# Designing a minibinder against Mini-ribonuclease 3

The target was Mini-ribonuclease 3 from Bacillota, possibly a single domain of it: MLREYPAVVLAYIGDAVFELLVRTHIVTAGPRKVSDIHHDTVELVKAQTQAQLTRQLYHELSEAEQDIVRRGRNAKSTPPRHADPEDYQLSTGFEALLGYLYLKGDEERLLYLVNQALSEF

The starting design was a 93-residue minibinder: SALLDELAKLAARMTEDFDEVDEAIEDGDEDFESEDDVEEEFEEFDEELDDIAEESEDDDDADEVIFIVEELKRLRRRMLEFFAELLRLRRAS

The binder laid helices 1 and 3 across a largely helical face of the target. Near one end of this site lay the target's L2, Y5, P6 and V9. The middle held hydrophobic I13, A16, V17 and L20, flanked by Y12, Y102, L103 and charged D15, E19 and R23, while V27, V34, I37 and H38 formed the far end.

Nothing here was measured: the structures were predicted, and each effect on binding was a computational judgment of the modelled interface. Every mutant was built on, and compared with, the best design so far, called the reference.

## 1. A8G, E23N and F82W

In the starting binder, A8 rested on the target's V9, E23 grazed its H38, and F82 lay against its R23, T24 and V27. With these changes, predicted affinity dropped sharply.

G8 hardly reached the target, N23 leaned on H38, and W82 gained L20 and I37 but left T24. Glycine may have weakened helix 1, or the indole may have fitted poorly; the mutant could not separate the two.

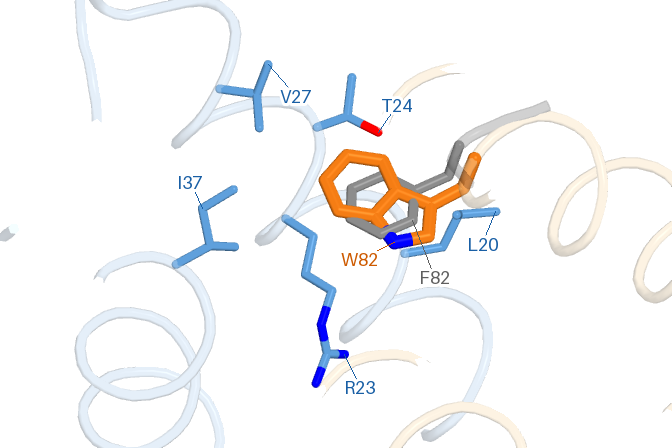
F82W near the target's L20, R23, T24, V27 and I37, with the old side chain gray, the new one orange and target residues blue. Throughout, dashed lines are the polar contacts of just the one model drawn; some don't hold up in repeat predictions, and the text doesn't count them.

## 2. A8Y, E26Q and L89F

Binder A8 touched the target's V9, and L89 its V27, while E26 lay along V34, S35, I37 and H38, hydrogen-bonding to the H38 backbone. In this mutant, the binder's modelled hold was far weaker.

No reliable pose emerged, leaving no contacts to interpret. A tyrosine in the space of an alanine could have crowded the interface, though that was only a guess.

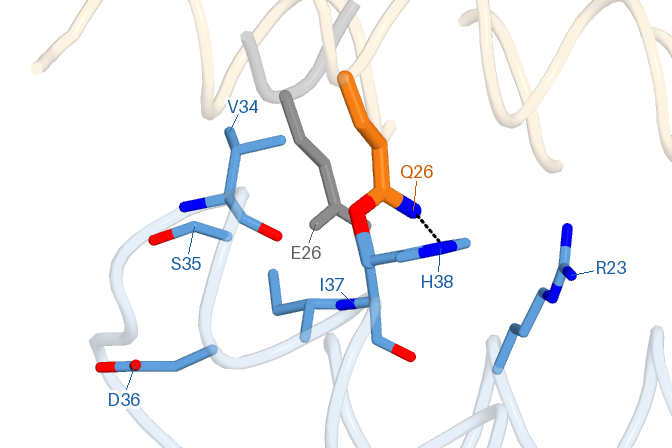
E26Q beside the target's R23, V34, I37 and H38.

## 3. D19R, E64M and E71K

Binder D19 formed a salt bridge with the target's R23 but sat close to the like-charged E19. E64 lay on the target's Y5, and E71 on its L103. Predicted affinity rose relative to the reference, and all three changes were carried forward.

R19 now paired with the target's D15 and E19, probably outweighing its proximity to R23. M64 offered Y5 a nonpolar partner, and K71 touched Y102 and L103, with a hydrogen bond to Y102 involving backbone. Binder R78 also found the target's E107. Better charge matching was a plausible explanation, but no single change could be credited.

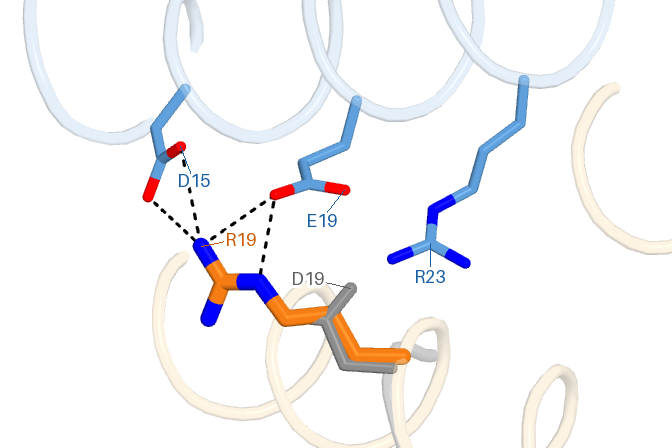
D19R among the target's D15, E19 and R23.

## 4. F82Y and S93Q

Binder F82 by now covered the target's L20, R23, T24 and V27, whereas the terminal S93 had no steady partner. With both changes applied, binding was predicted to improve, and this mutant became the reference.

Y82 kept the same neighbours. The longer Q93 reached the target's K33 and hydrogen-bonded to the backbone of R32 and V34, perhaps fastening the binder's tail. Elsewhere, binder E23 gained a hydrogen bond to H38, and E26 a salt bridge to the target's R23.

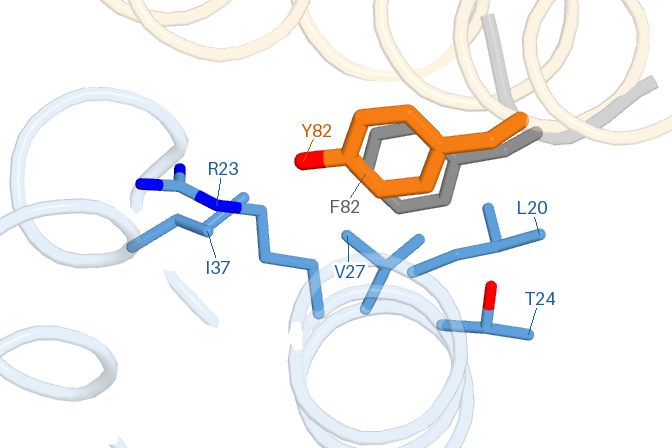
F82Y against the target's L20, R23, T24 and V27.

## 5. L4A, D22S and L72I

Binder L4 sat on the target's P6, D22 formed a salt bridge with its R23, and L72 only brushed its I13. After these changes, computed affinity increased, and all three were kept.

A4 touched both Y5 and P6, and I72 settled against I13, although S22 gave up the salt bridge. Binder L7 now met the target's Y5 and V9, and A8 met its V8. The smaller residue at position 4 may have let helix 1 sit closer.

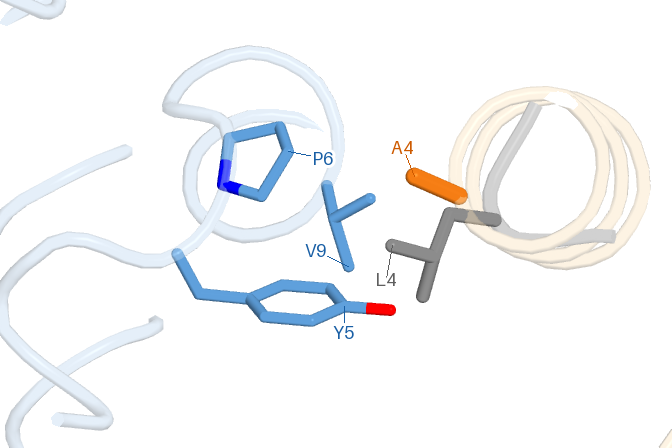
L4A next to the target's Y5, P6 and V9.

## 6. R19D, K71Q and Y82F

Binder R19 bridged the target's D15 and E19, K71 lay on Y102 and L103, and Y82 covered the patch from L20 to V27. This mutant's predicted grip was weaker, so the reference stood.

D19 regained the salt bridge to the target's R23 but again faced E19. Q71 kept the hydrogen bond to Y102 without packing against it, and F82 had the same partners as tyrosine. The return of acid against acid seemed the likeliest cost, though it was not isolated.

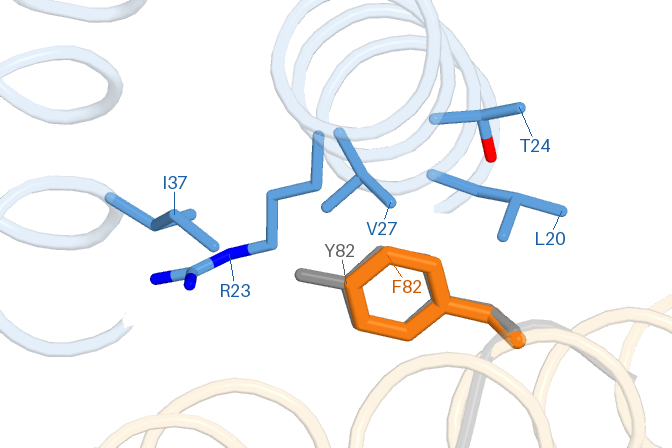
Y82F with the target's L20, R23, T24 and V27.

## 7. L7Q and S22R

Binder L7 lay between the target's Y5 and V9, and S22 scarcely reached its R23. For this pair, modelled affinity fell far below that of the reference.

The complex could not be placed with confidence. Glutamine would have put a polar amide on a hydrophobic patch, and arginine a positive charge near the target's R23; either might have been responsible.

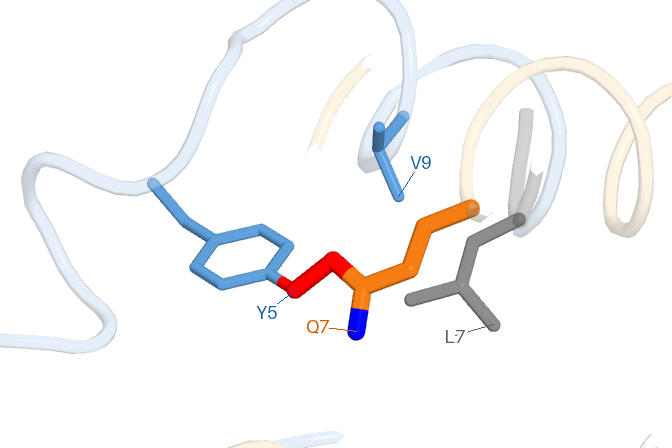
L7Q beside the target's Y5 and V9.

## 8. E23L, D61E and V65A

Binder E23 touched and hydrogen-bonded to the target's H38, while D61 and V65 skimmed its Y5. With these changes, predicted binding was about the same, and the reference was retained.

L23 still rested on H38, E61 remained marginal, and A65 had no steady contact. The hydrogen bond to the histidine therefore looked dispensable, at least while packing remained.

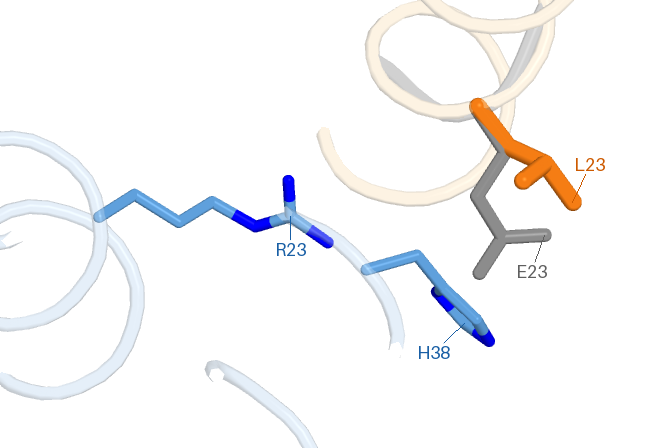
E23L near the target's R23 and H38.

## 9. E23L and L75W

Binder E23 again started on the target's H38, and L75 sat against its V17 and Y102. In this case, affinity was predicted to decrease steeply.

L23 stayed on H38. W75 spread onto A16, L20 and L21 and hydrogen-bonded to the A16 backbone, but binder L7 lost V9 and R78 lost its salt bridge to E107. Since E23L had been tolerated in mutant 8, tryptophan was the likely cause, its bulk probably disturbing the fit around it.

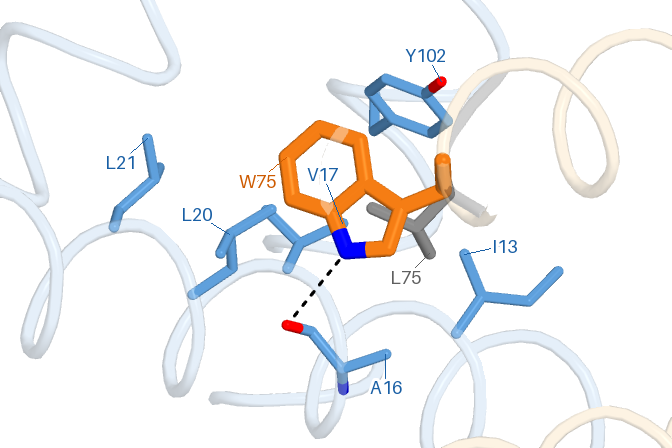
L75W among the target's A16, V17, L20, L21 and Y102.

## 10. L7Q, R19T and K71H

These changes replaced the binder residues that met the target's Y5 and V9 (L7), D15 and E19 (R19), and Y102 and L103 (K71). The mutant's computed hold was much weaker.

There was no trustworthy pose. Threonine could not have reproduced the arginine's salt bridges, and L7Q had now featured in two heavy losses, although never alone.

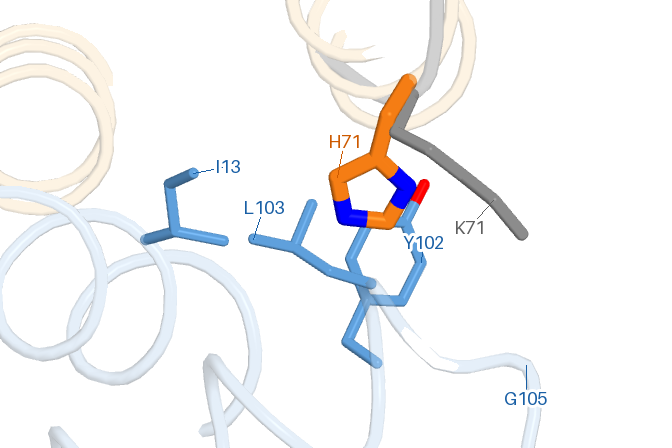
K71H near the target's Y102 and L103, with the mutant laid onto the reference pose.

## 11. A12R, E26P and Y82H

Binder A12 touched the target's Y12, and Y82 the patch around its L20. E26 paired with the target's R23 and contacted V34, I37 and H38. Relative to the reference, predicted affinity fell a long way.

The binder's placement was too uncertain to read. Proline, which lacks a backbone amide hydrogen, may have disrupted helix 1, and arginine may have been too large at position 12.

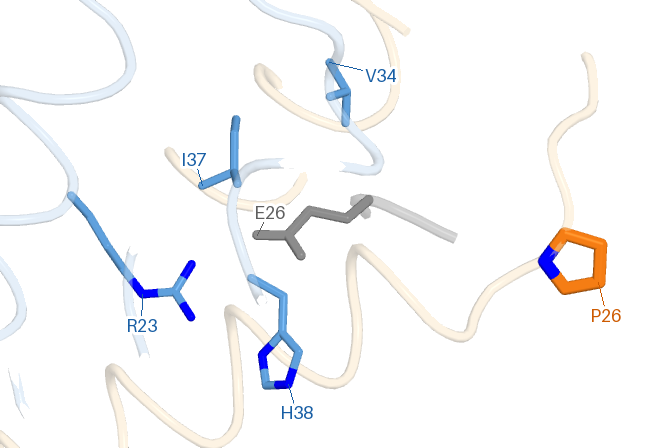
E26P near the target's R23, V34, I37 and H38, with the mutant superposed on the reference pose.

## 12. A11M, L75F and E85N

Binder A11 rested on the target's Y12, L75 on V17 and Y102, and E85 just reached V27. With these applied, modelled binding was greatly reduced.

The binder shifted. M11 landed on the target's T24, F75 moved to A16 and L20, and N85 had no steady partner, while binder A4 and L7 lost contacts around P6. Larger side chains at two packed positions probably could not fit the original arrangement.

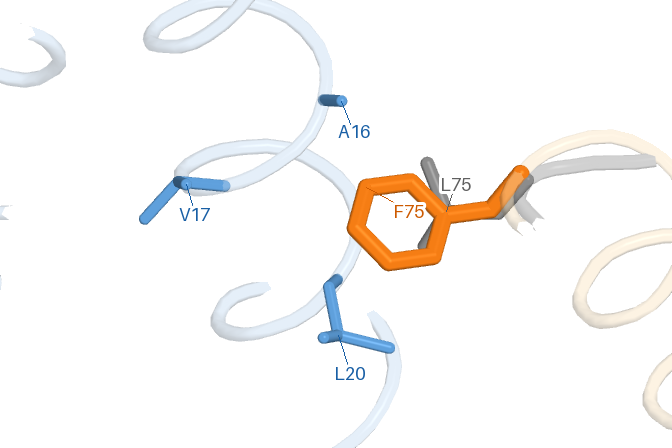
L75F with the target's A16, V17 and L20, the old binder laid onto the new pose.

## 13. L75R and R78Y

Binder L75 packed against the target's V17 and Y102, and R78 formed a salt bridge with its E107. Following these changes, expected affinity decreased drastically.

No dependable pose was found. Arginine at 75 would have brought both length and charge into a hydrophobic spot, and like the two aromatics tried there, it may have outgrown the space.

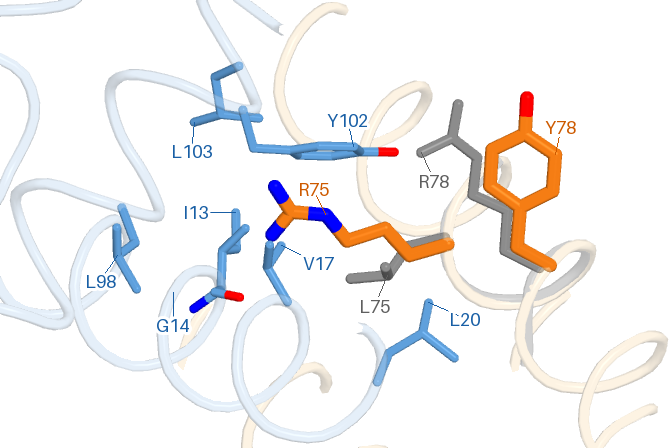
R78Y and L75R near the target's V17, L20 and Y102, with the mutant laid onto the reference pose.

## 14. E23D and E26F

Binder E23 hydrogen-bonded to the target's H38, while E26 linked its R23 to the H38 backbone and lay on V34 and I37. In this mutant, the predicted hold was weaker.

D23 kept the bond to H38 and picked up a salt bridge to the target's R23. F26 packed against V34, I37 and H38 but made neither of the glutamate's polar interactions, which suggested that packing alone was a poor substitute there.

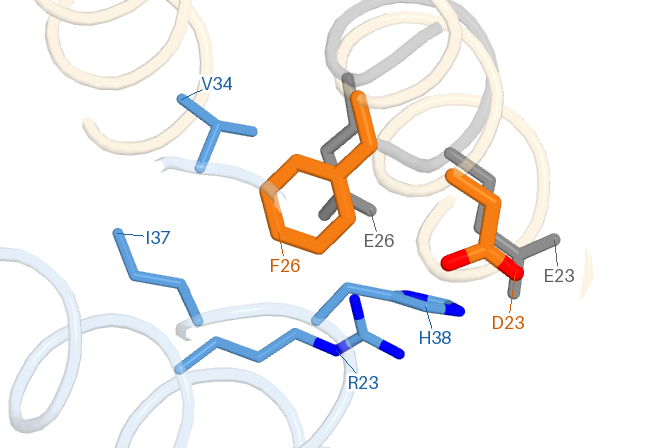
E26F and E23D beside the target's R23, V34, I37 and H38.

## 15. S34T, R78M and L89I

Binder S34, in a loop, had no steady target contact; R78 paired with the target's E107, and L89 touched its V27. Computed affinity stayed roughly level, and the reference did not change.

T34 remained uninvolved, I89 kept V27, and M78 traded the salt bridge for packing on the target's L20. Either that bridge mattered little or the new contact made up for it.

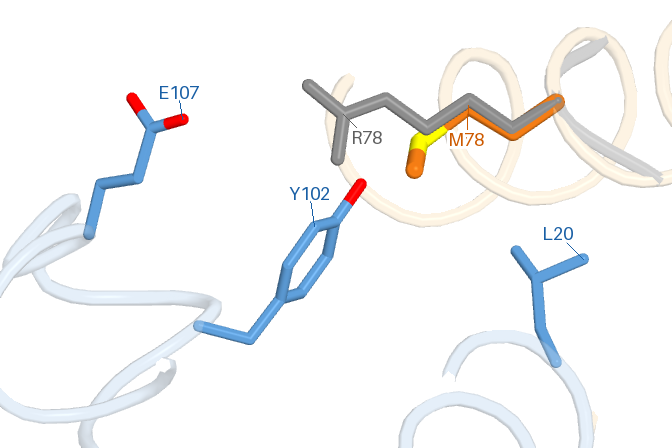
R78M with the target's L20, Y102 and E107.

## 16. E23L, M64I and Y82W

Binder E23 met the target's H38, M64 lay across M1, L2 and Y5, and Y82 covered L20, R23, T24 and V27. With this set applied, predicted binding was much reduced.

L23 lost steady contact, I64 kept only Y5, and W82 only R23 and V27. Binder A8 and A12 also lost their partners. As in mutant 1, tryptophan at 82 came away from T24, hinting at a poor fit, though the shorter reach of I64 could have contributed.

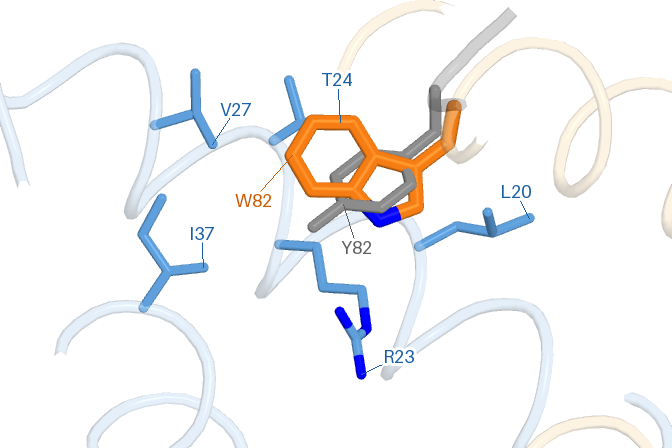
Y82W against the target's L20, R23, T24 and V27.

## 17. T15V, F18P and M64F

Binder T15 touched the target's D15 and A16, F18 its E19, L20 and R23, and M64 its N-terminal residues. Given these changes, affinity was predicted to drop severely.

The modelling settled on no convincing pose. Proline was the main suspect, since it removed a central aromatic ring and would probably have kinked helix 1.

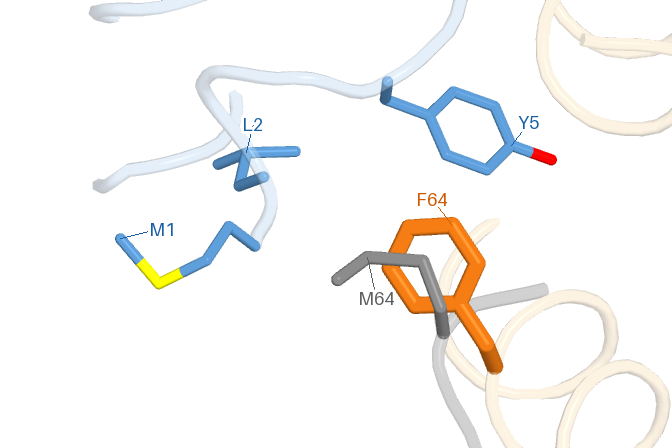
M64F near the target's M1, L2 and Y5, with the mutant superposed on the reference pose.

## 18. A12G, F18I and L89Y

Binder A12 sat on the target's Y12, F18 on its E19, L20 and R23, and L89 on its V27. This mutant's modelled hold was weaker, and it was not adopted.

Y89 extended to the target's R32, V34 and I37, hydrogen-bonding to the R32 backbone. However, G12 hardly touched Y12, I18 left L20 and R23 for A16, and binder R19 lost its salt bridge to D15. Losses in the middle apparently outweighed gains at the edge.

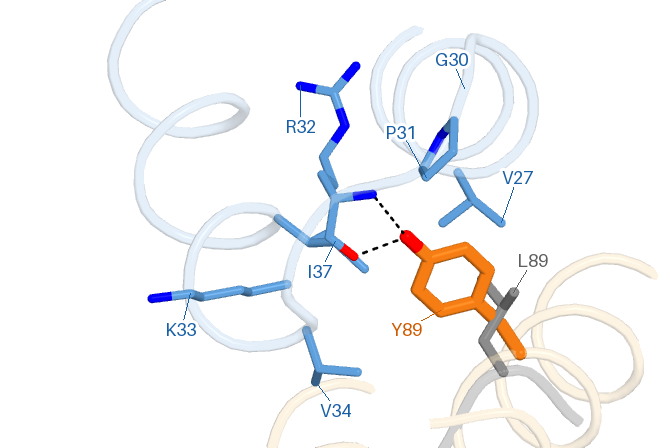
L89Y with the target's V27, R32, V34 and I37.

## What this target wants from a binder

The best design was mutant 5, which carried L4A, D19R, D22S, E64M, E71K, L72I, F82Y and S93Q: SALADELAKLAARMTEDFREVSEAIEDGDEDFESEDDVEEEFEEFDEELDDIAEESEDDDDADMVIFIVEKIKRLRRRMLEYFAELLRLRRAQ

Its interface was confidently modelled, and its predicted binding was far better than that of the starting design.

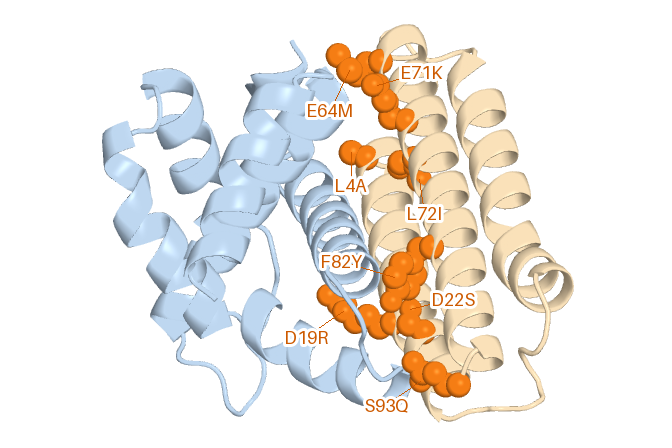
The final complex, with the target pale blue, the binder pale orange and side chains that differ from the start shown as orange spheres.

Because changes came in groups, the preferences at individual positions were inferences. On binder helix 1, the predictions favored alanines at 4, 8, 11 and 12 against the target's Y5 to Y12 stretch, leucine at 7 on Y5 and V9, and phenylalanine at 18 on L20 and R23. They also favored matched charges, with arginine at 19 facing the target's D15 and E19, and glutamate at 26 reaching its R23 and the H38 backbone.

On helix 3, they favored methionine at 64 across the target's N-terminus, lysine at 71 along Y102 and L103, isoleucine at 72 on I13, leucine at 75 between V17 and Y102, and tyrosine at 82 over L20 to V27. A terminal glutamine could reach the target backbone at R32 and V34. Binder positions 23, 61, 65, 78 and 89 tolerated some substitution.

The predictions argued against larger residues at 75, tryptophan at 82, glutamine at 7, aspartate at 19, and proline or glycine in helix 1. Extra contacts from a bulky side chain did not pay when the surrounding fit was lost.